Student: The target is BrxF, a P-loop-containing protein of the BREX-3 system. The site combines a helical surface with neighboring strands and loops.

Target sequence: MKLRDLIKQMQTNYYKMLVIVDNGRQPEKIIRPLQQEGWTAVDVTDAVLKLIESIPENKVKVRIGGKLKEWFHSLPDRLILYNTTILYSPELGRLNPVGAFKYKSREKEIIVLLEGRLAGNRIQYSHYGRPDYAEMDVSEVIHARMEDIDG

Starting minibinder, 93 residues: SKREALEKVAEALMKVAKDRVKSASVILKPETMSFYAKLYNGDELRLSIYRLPGGIFFVNILRIVKDENGDRYKYSSFKRLTKEEIKKIVEKQ

Backbone model:
């Protein structure tokens, strides 16, 4: 399956989002081909850690969602979001890489690299009963496993 | 500077890890660092670290574990820690 074909499918979808399951952490496989085509790569962990510096410790859960929204609004219209595992953290209010950005993909083209287990149209992260457990429905977005993507 | 504080943490972590983990590496960025370790039991440990005022660091701790069915799962937590507390995470491996 070619990366370019997945992007075409994403661009015609209601949610202009491509979710890539990347358990091997190989973001350059996506970033490098798209770097000269107007796509901006964003390290989400780096961004979140910087945003939290301005928030009092006991207010992180309540405020981080709004800070992320403001920060994300300032970004370009074609994004590759990688290093997204921090978004599963319960200390951040149980965000997740799909839910945090899906609505915004009506206005921006968003490729999201995430870690998890894809089965059918659901992605699971962590284990049931753990504080960071997440189930994400990807039936409305284009999705693939990194190992199934050809340059 | 934030960079210098992170460099000291990176150096300390690599030193502690030398005899405790199968392999370790560090990525330094201007205001953050990441520490990656493969553990002898097959688990992976990842720390993403940002300096806060007062000698404190904001740390995202990620552990990747196989369950009894061989399926991989990941557990993360998020803590404010001193350099010594960060070192202890690696020392306990």
């Amino acid at each position: 399956m070619k990366l370019r074909d997945l992007i075409k499918q994403m661009q015609t979808n209601y949610y202009k989002m491509l979710v890539i399951v990347d358990n091997g952490r190989q973001p350059e496989k996506i970033i490098r081909p798209l770097q000269q085509e107007g796509w901006t790569a964003v390290d989400v962990t780096d961004a979140v850690l910087k945003l939290i510096e301005s928030i009092p410790e006991n207010k992180v859960k309540v405020r981080i969602g709004g800070k992320l929204k403001e920060w994300f609004h300032s970004l370009p219209d074609r994004l590759i979001l990688y290093n997204t595992t921090i978004l599963y953290s319960p200390e951040l209010g149980r965000l997740n890489p799909v839910g945090a950005f899906k609505y915004k993909s009506r206005e921006k083209e968003i490729i999201v690299l995430l870690e998890g287990r894809l089965a059918g149209n659901r992605i699971q992260y962590s284990h049931y009963g753990r504080p960071d457990y997440a189930e994400m429905d990807v039936s409305e977005v284009i999705h693939a496993r990194m190992e199934d993507i050809d340059g | 500077s934030k960079r210098e504080a992170l460099e000291k943490v990176a150096e300390a972590l690599m030193k502690v890890a030398k005899d405790r983990v199968k392999s370790a590496s560090v990525i330094l960025k201007p205001e953050t660092m990441s520490f990656y370790a493969k553990l002898y039991n097959g688990d992976e440990l990842r720390l993403s670290i940002y300096r806060l005022p007062g000698g404190i660091f904001f740390v995202n701790i990620l552990r990747i574990v196989k369950d009894e069915n061989g399926d991989r799962y990941k557990y993360s937590s998020f803590k404010r820690l001193t350099k010594e507390e960060i070192k202890k995470i690696v020392e306990k491996q």

What are the comparisons based on?

Tutor: All structures and outcomes here are computed predictions, with nothing measured experimentally.

Student: The first trial changes binder Glu31 to Asn, in a loop. What happens?

Tutor: It ranks about the same, so Glu31 stays. Glutamate lies against target Lys50 and forms a salt bridge with it, whereas asparagine finds no steady partner. That charge pair appears dispensable, though new salt bridges elsewhere may compensate.

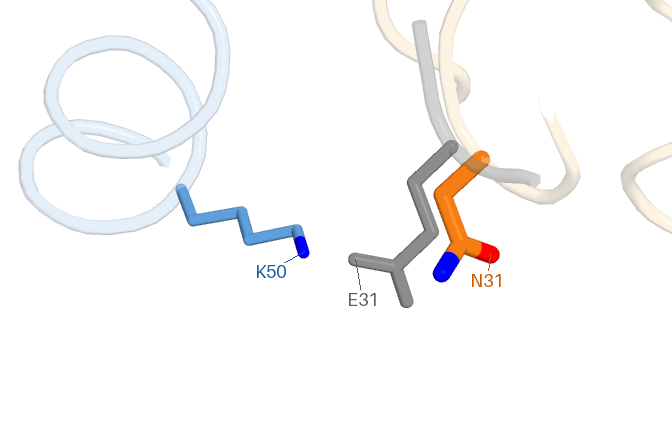
Glu31 to Asn near target Lys50, with the old side chain gray, the new one orange and target residues blue. In every panel, a dashed line is a polar contact in that particular model; the text follows the consensus of the predictions, so the two can differ.

Student: What about Leu62 to Val, on the binder's fourth strand?

Tutor: This ranks better and becomes the best design so far. Leucine rests against target Thr85, while the shorter valine only grazes Thr85 and Tyr125. The contacts don't explain the gain; valine's preference for strands may contribute.

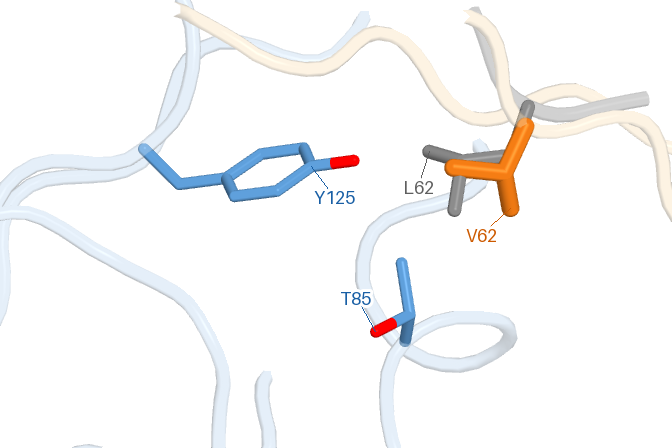
Leu62 to Val beside target Thr85 and Tyr125.

Student: And Tyr50 to Val, on the third strand?

Tutor: That gives a poorer predicted binder, and Tyr50 stays. Tyrosine spans target Leu49, Lys50 and Glu53 and hydrogen-bonds to Glu53. Valine reaches only Leu49, so it probably covers too little of this helix.

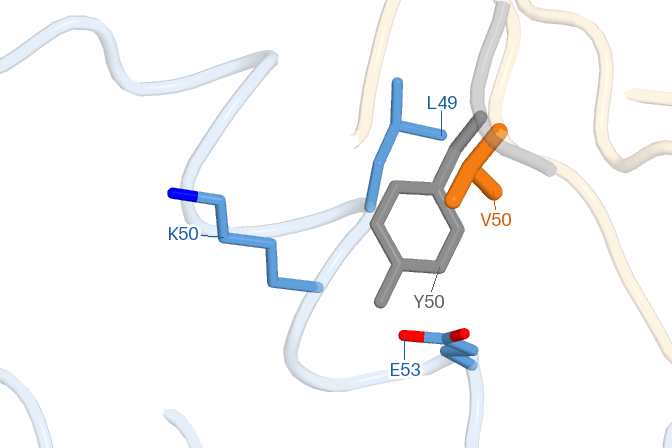
Tyr50 to Val beside target Leu49, Lys50 and Glu53.

Student: How does Phe78 to Asn, on the fifth strand, fare?

Tutor: It ranks worse and is dropped. Asparagine keeps the backbone hydrogen bond to target Glu91 and adds a hydrogen bond to Ser89, but loses the ring's contacts with Leu49 and Ile52. A polar bond seems a poor exchange for that hydrophobic packing.

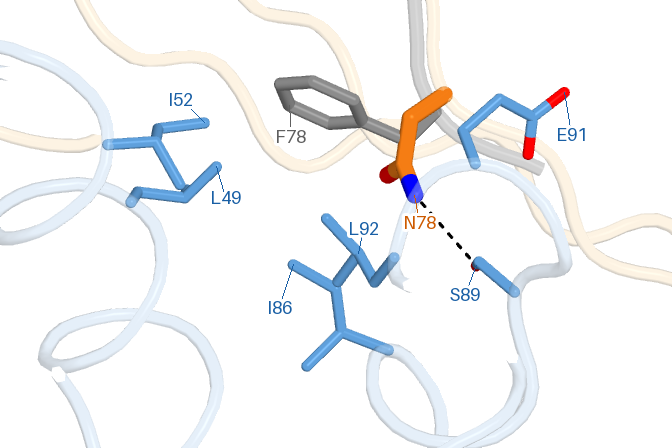
Phe78 to Asn among target Leu49, Ile52, Ser89 and Glu91.

Student: What does Tyr73 to Phe do on that same strand?

Tutor: The ranking is essentially unchanged, so tyrosine remains. Either ring touches target His127, and phenylalanine also reaches Arg117. The hydroxyl appears to add little.

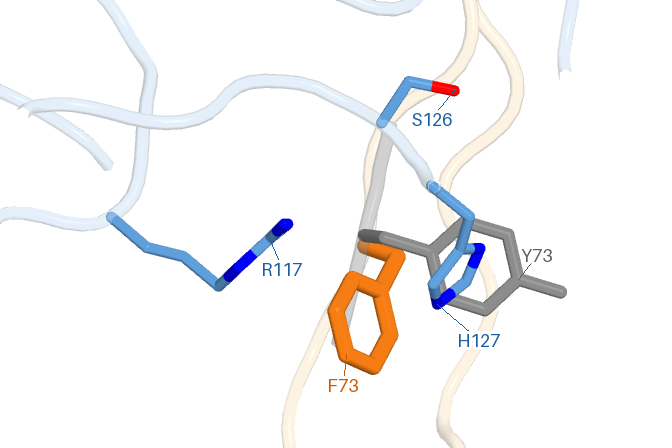
Tyr73 to Phe near target Arg117, Ser126 and His127.

Student: Suppose Tyr50 to Arg and Phe78 to Tyr come together.

Tutor: The pair ranks worse, and neither is kept. Arginine still lies along target Leu49 and Lys50 and forms a salt bridge with Glu53, but puts its positive charge near that of Lys50. Binder Tyr78 keeps contact with target Leu49 and Glu91 while losing Ile52. Either replacement could be responsible.

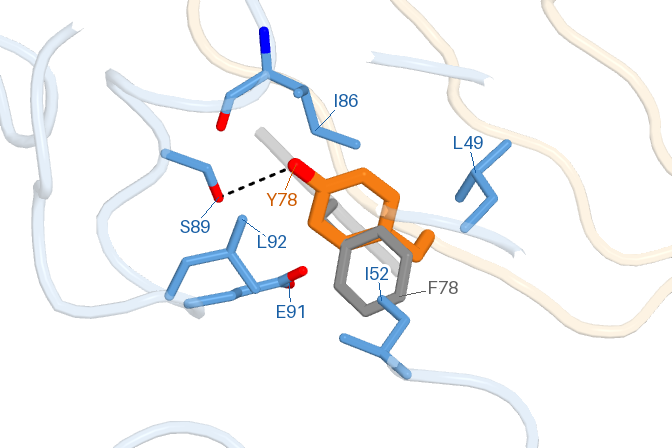
Phe78 to Tyr, part of a paired replacement, near target Leu49, Ile52 and Glu91.

Student: What comes of reversing a charge on the fifth strand, Arg72 to Glu?

Tutor: A better predicted binder, which is carried forward. Arginine only brushes target Arg117, and glutamate only brushes Asn23 and Arg117. Removing a positive charge near that target arginine may help, but such faint contacts establish no cause.

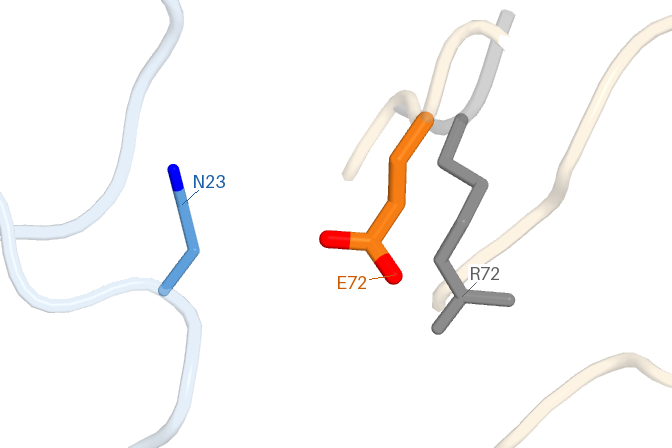
Arg72 to Glu near target Asn23.

Student: And Ser76 to Asn, further along that strand?

Tutor: It ranks worse than the best design so far, so Ser76 stays. Serine hydrogen-bonds to target Ser89 and the backbone of Thr85. Asparagine loses those bonds, although it touches Thr85, Tyr125 and Asp132 and preserves the backbone bond to Asp132. Elsewhere, binder Lys29 loses its salt bridges to target Asp43 and Asp46. The small hydroxyl probably fits this polar spot better than a longer amide.

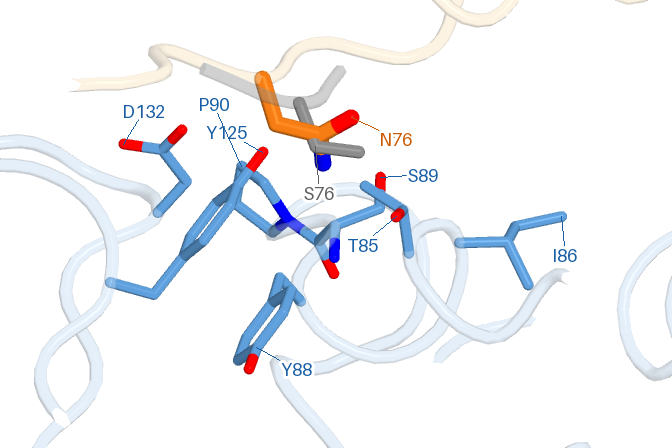
Ser76 to Asn among target Thr85, Ser89, Tyr125 and Asp132.

Student: How about Phe58 to Ala, on the fourth strand?

Tutor: Alanine ranks better and is kept. Phenylalanine presses against target Leu49, Ile52 and Glu53, whereas alanine scarcely reaches Leu49. Meanwhile, binder Pro53 meets target Glu53, and binder Glu44 and Glu72 gain salt bridges to target Arg25, though some other contacts disappear. Perhaps removing the ring lets the binder settle more favorably; the local contacts alone don't explain it.

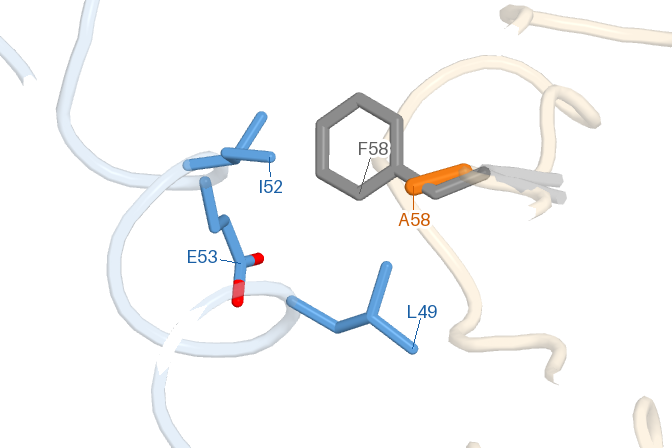
Phe58 to Ala beside target Leu49, Ile52 and Glu53.

Student: What happens with Phe78 to Trp?

Tutor: The result is a far poorer predicted binder, and it is discarded. Tryptophan keeps contact with target Ile52, Glu91 and Leu92 but trades Leu49 for Val60. Hydrogen bonds from binder Asn60 to target Ser89 and from binder Ser76 to target Tyr125 also vanish. The double ring may be too bulky for this patch.

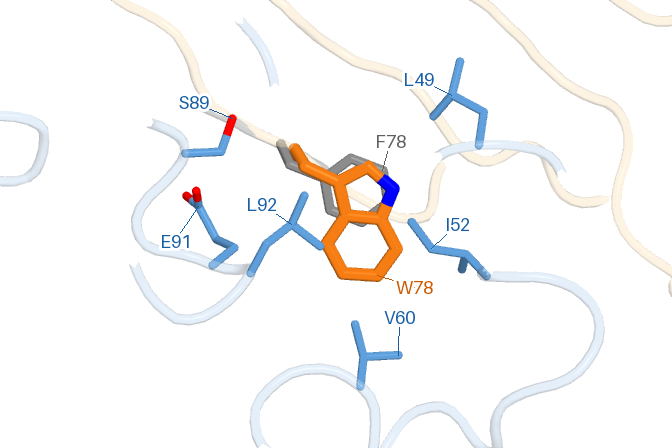
Phe78 to Trp among target Leu49, Ile52, Val60, Glu91 and Leu92.

Student: And Phe78 to Tyr by itself?

Tutor: It ranks about level with the best design so far, which keeps phenylalanine. Both rings touch target Leu49, Ile52, Glu91 and Leu92. The hydrogen bonds lost with tryptophan are lost here too, so they cannot by themselves explain its large drop. This also casts suspicion on Tyr50 to Arg in the earlier pair, although the surrounding design has since changed.

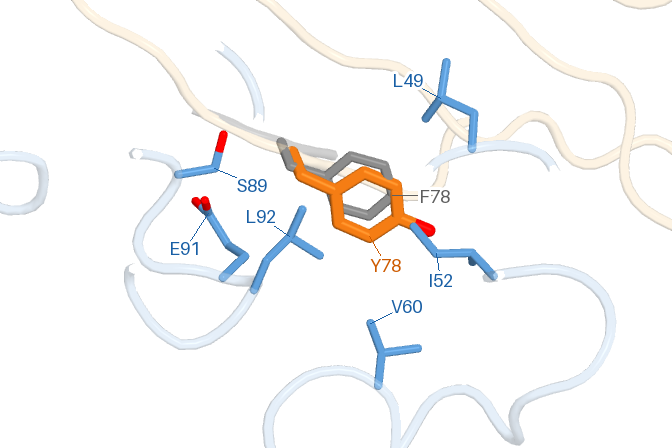
Phe78 to Tyr among target Leu49, Ile52, Glu91 and Leu92.

Student: What about Glu44 to Trp on the third strand, with Lys74 to Leu on the fifth?

Tutor: Together they leave the ranking much as it was, and neither is adopted. Tryptophan gives up the salt bridge to target Arg25 and makes no lasting contact. Leucine loses the salt bridge to target Glu115 and the hydrogen bond to Asn23, but still nestles against Glu115 and Tyr125 and gains a backbone bond to Tyr125. New contacts may offset the lost charge pairs.

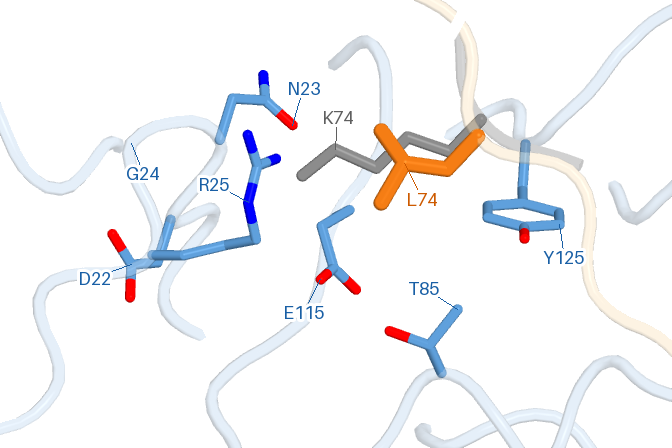
Lys74 to Leu, part of a paired replacement, near target Asn23, Glu115 and Tyr125.

Student: How does Arg46 to Lys, on the third strand, do alongside Phe78 to Leu?

Tutor: This combination ranks better and becomes the best design so far. Lysine exchanges a salt bridge with target Glu115 for a hydrogen bond to Asn83. Leucine lets go of target Leu49 but retains Ile52, Leu92 and Glu91, including the backbone bond. Binder Ala58 now reaches target Ile52. A compact hydrophobic residue may allow a closer fit, but neither replacement can be credited separately.

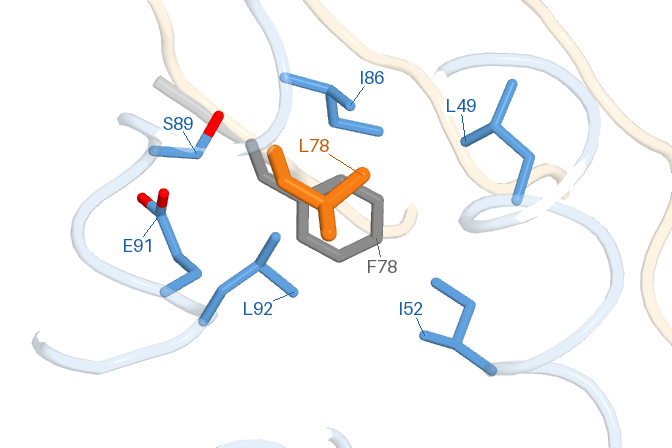
Phe78 to Leu, part of a paired replacement, near target Leu49, Ile52, Glu91 and Leu92.

Student: What does Tyr73 to Phe do in this background?

Tutor: It is neither a better nor a poorer predicted binder, so Tyr73 stays. Both rings lie against target Arg117 and His127, again suggesting that the hydroxyl is optional.

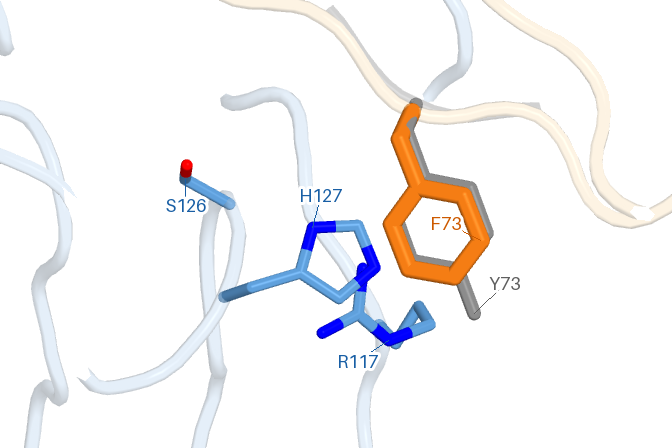
Tyr73 to Phe beside target Arg117, Ser126 and His127.

Student: And Glu31 to Asp combined with Tyr73 to Phe?

Tutor: The ranking hardly moves, and neither is retained. Aspartate, though shorter, preserves the contact and salt bridge with target Lys50, while phenylalanine still meets target Arg117 and His127. Similar chemistry with the same partners plausibly explains the tie.

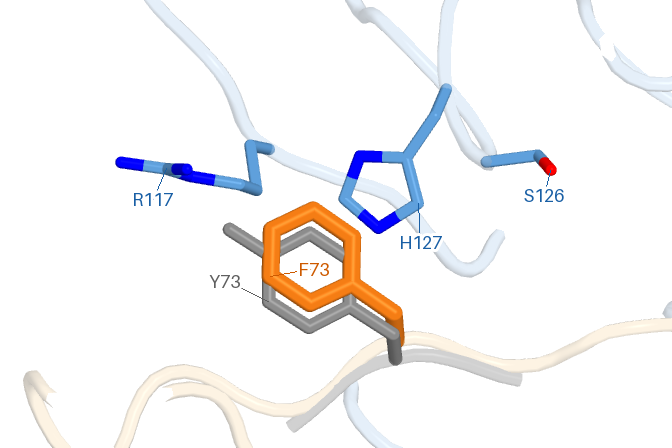
Tyr73 to Phe, part of a paired replacement, near target Arg117, Ser126 and His127.

Student: Which design is best overall?

Tutor: The one carrying Leu62 to Val, Arg72 to Glu, Phe58 to Ala, Arg46 to Lys and Phe78 to Leu. It ranks far better than the start, and its interface is predicted with confidence.

Its sequence: SKREALEKVAEALMKVAKDRVKSASVILKPETMSFYAKLYNGDELKLSIYRLPGGIFAVNIVRIVKDENGDEYKYSSLKRLTKEEIKKIVEKQ

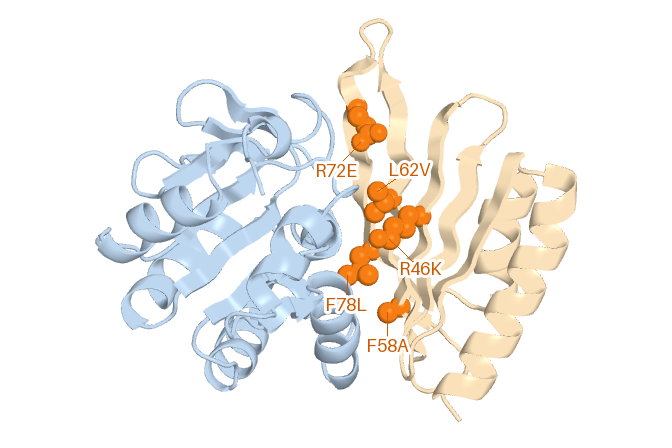
The whole final complex, with the target pale blue, the binder pale orange and side chains that differ from the start as orange spheres.

Student: So what does this target want from a binder?

Tutor: The predictions favor Tyr50 lying across the target helix at Leu49, Lys50 and Glu53, and a medium-sized, largely hydrophobic side chain at binder position 78, against target Ile52 and Leu92. Phenylalanine and tyrosine are comparable there, and leucine does best when accompanied by Lys46. In the model, the binder's fifth strand also makes backbone hydrogen bonds to target Glu91, Tyr125 and Asp132, with the small, polar Ser76 preferred beside target Thr85 and Ser89.

Smaller side chains are favored at binder positions 58 and 62, and glutamate over arginine at 72. Position 31 tolerates asparagine or aspartate, and 73 takes either tyrosine or phenylalanine. The predictions argue against valine at 50, possibly arginine there too, asparagine at 76 or 78, and above all tryptophan at 78.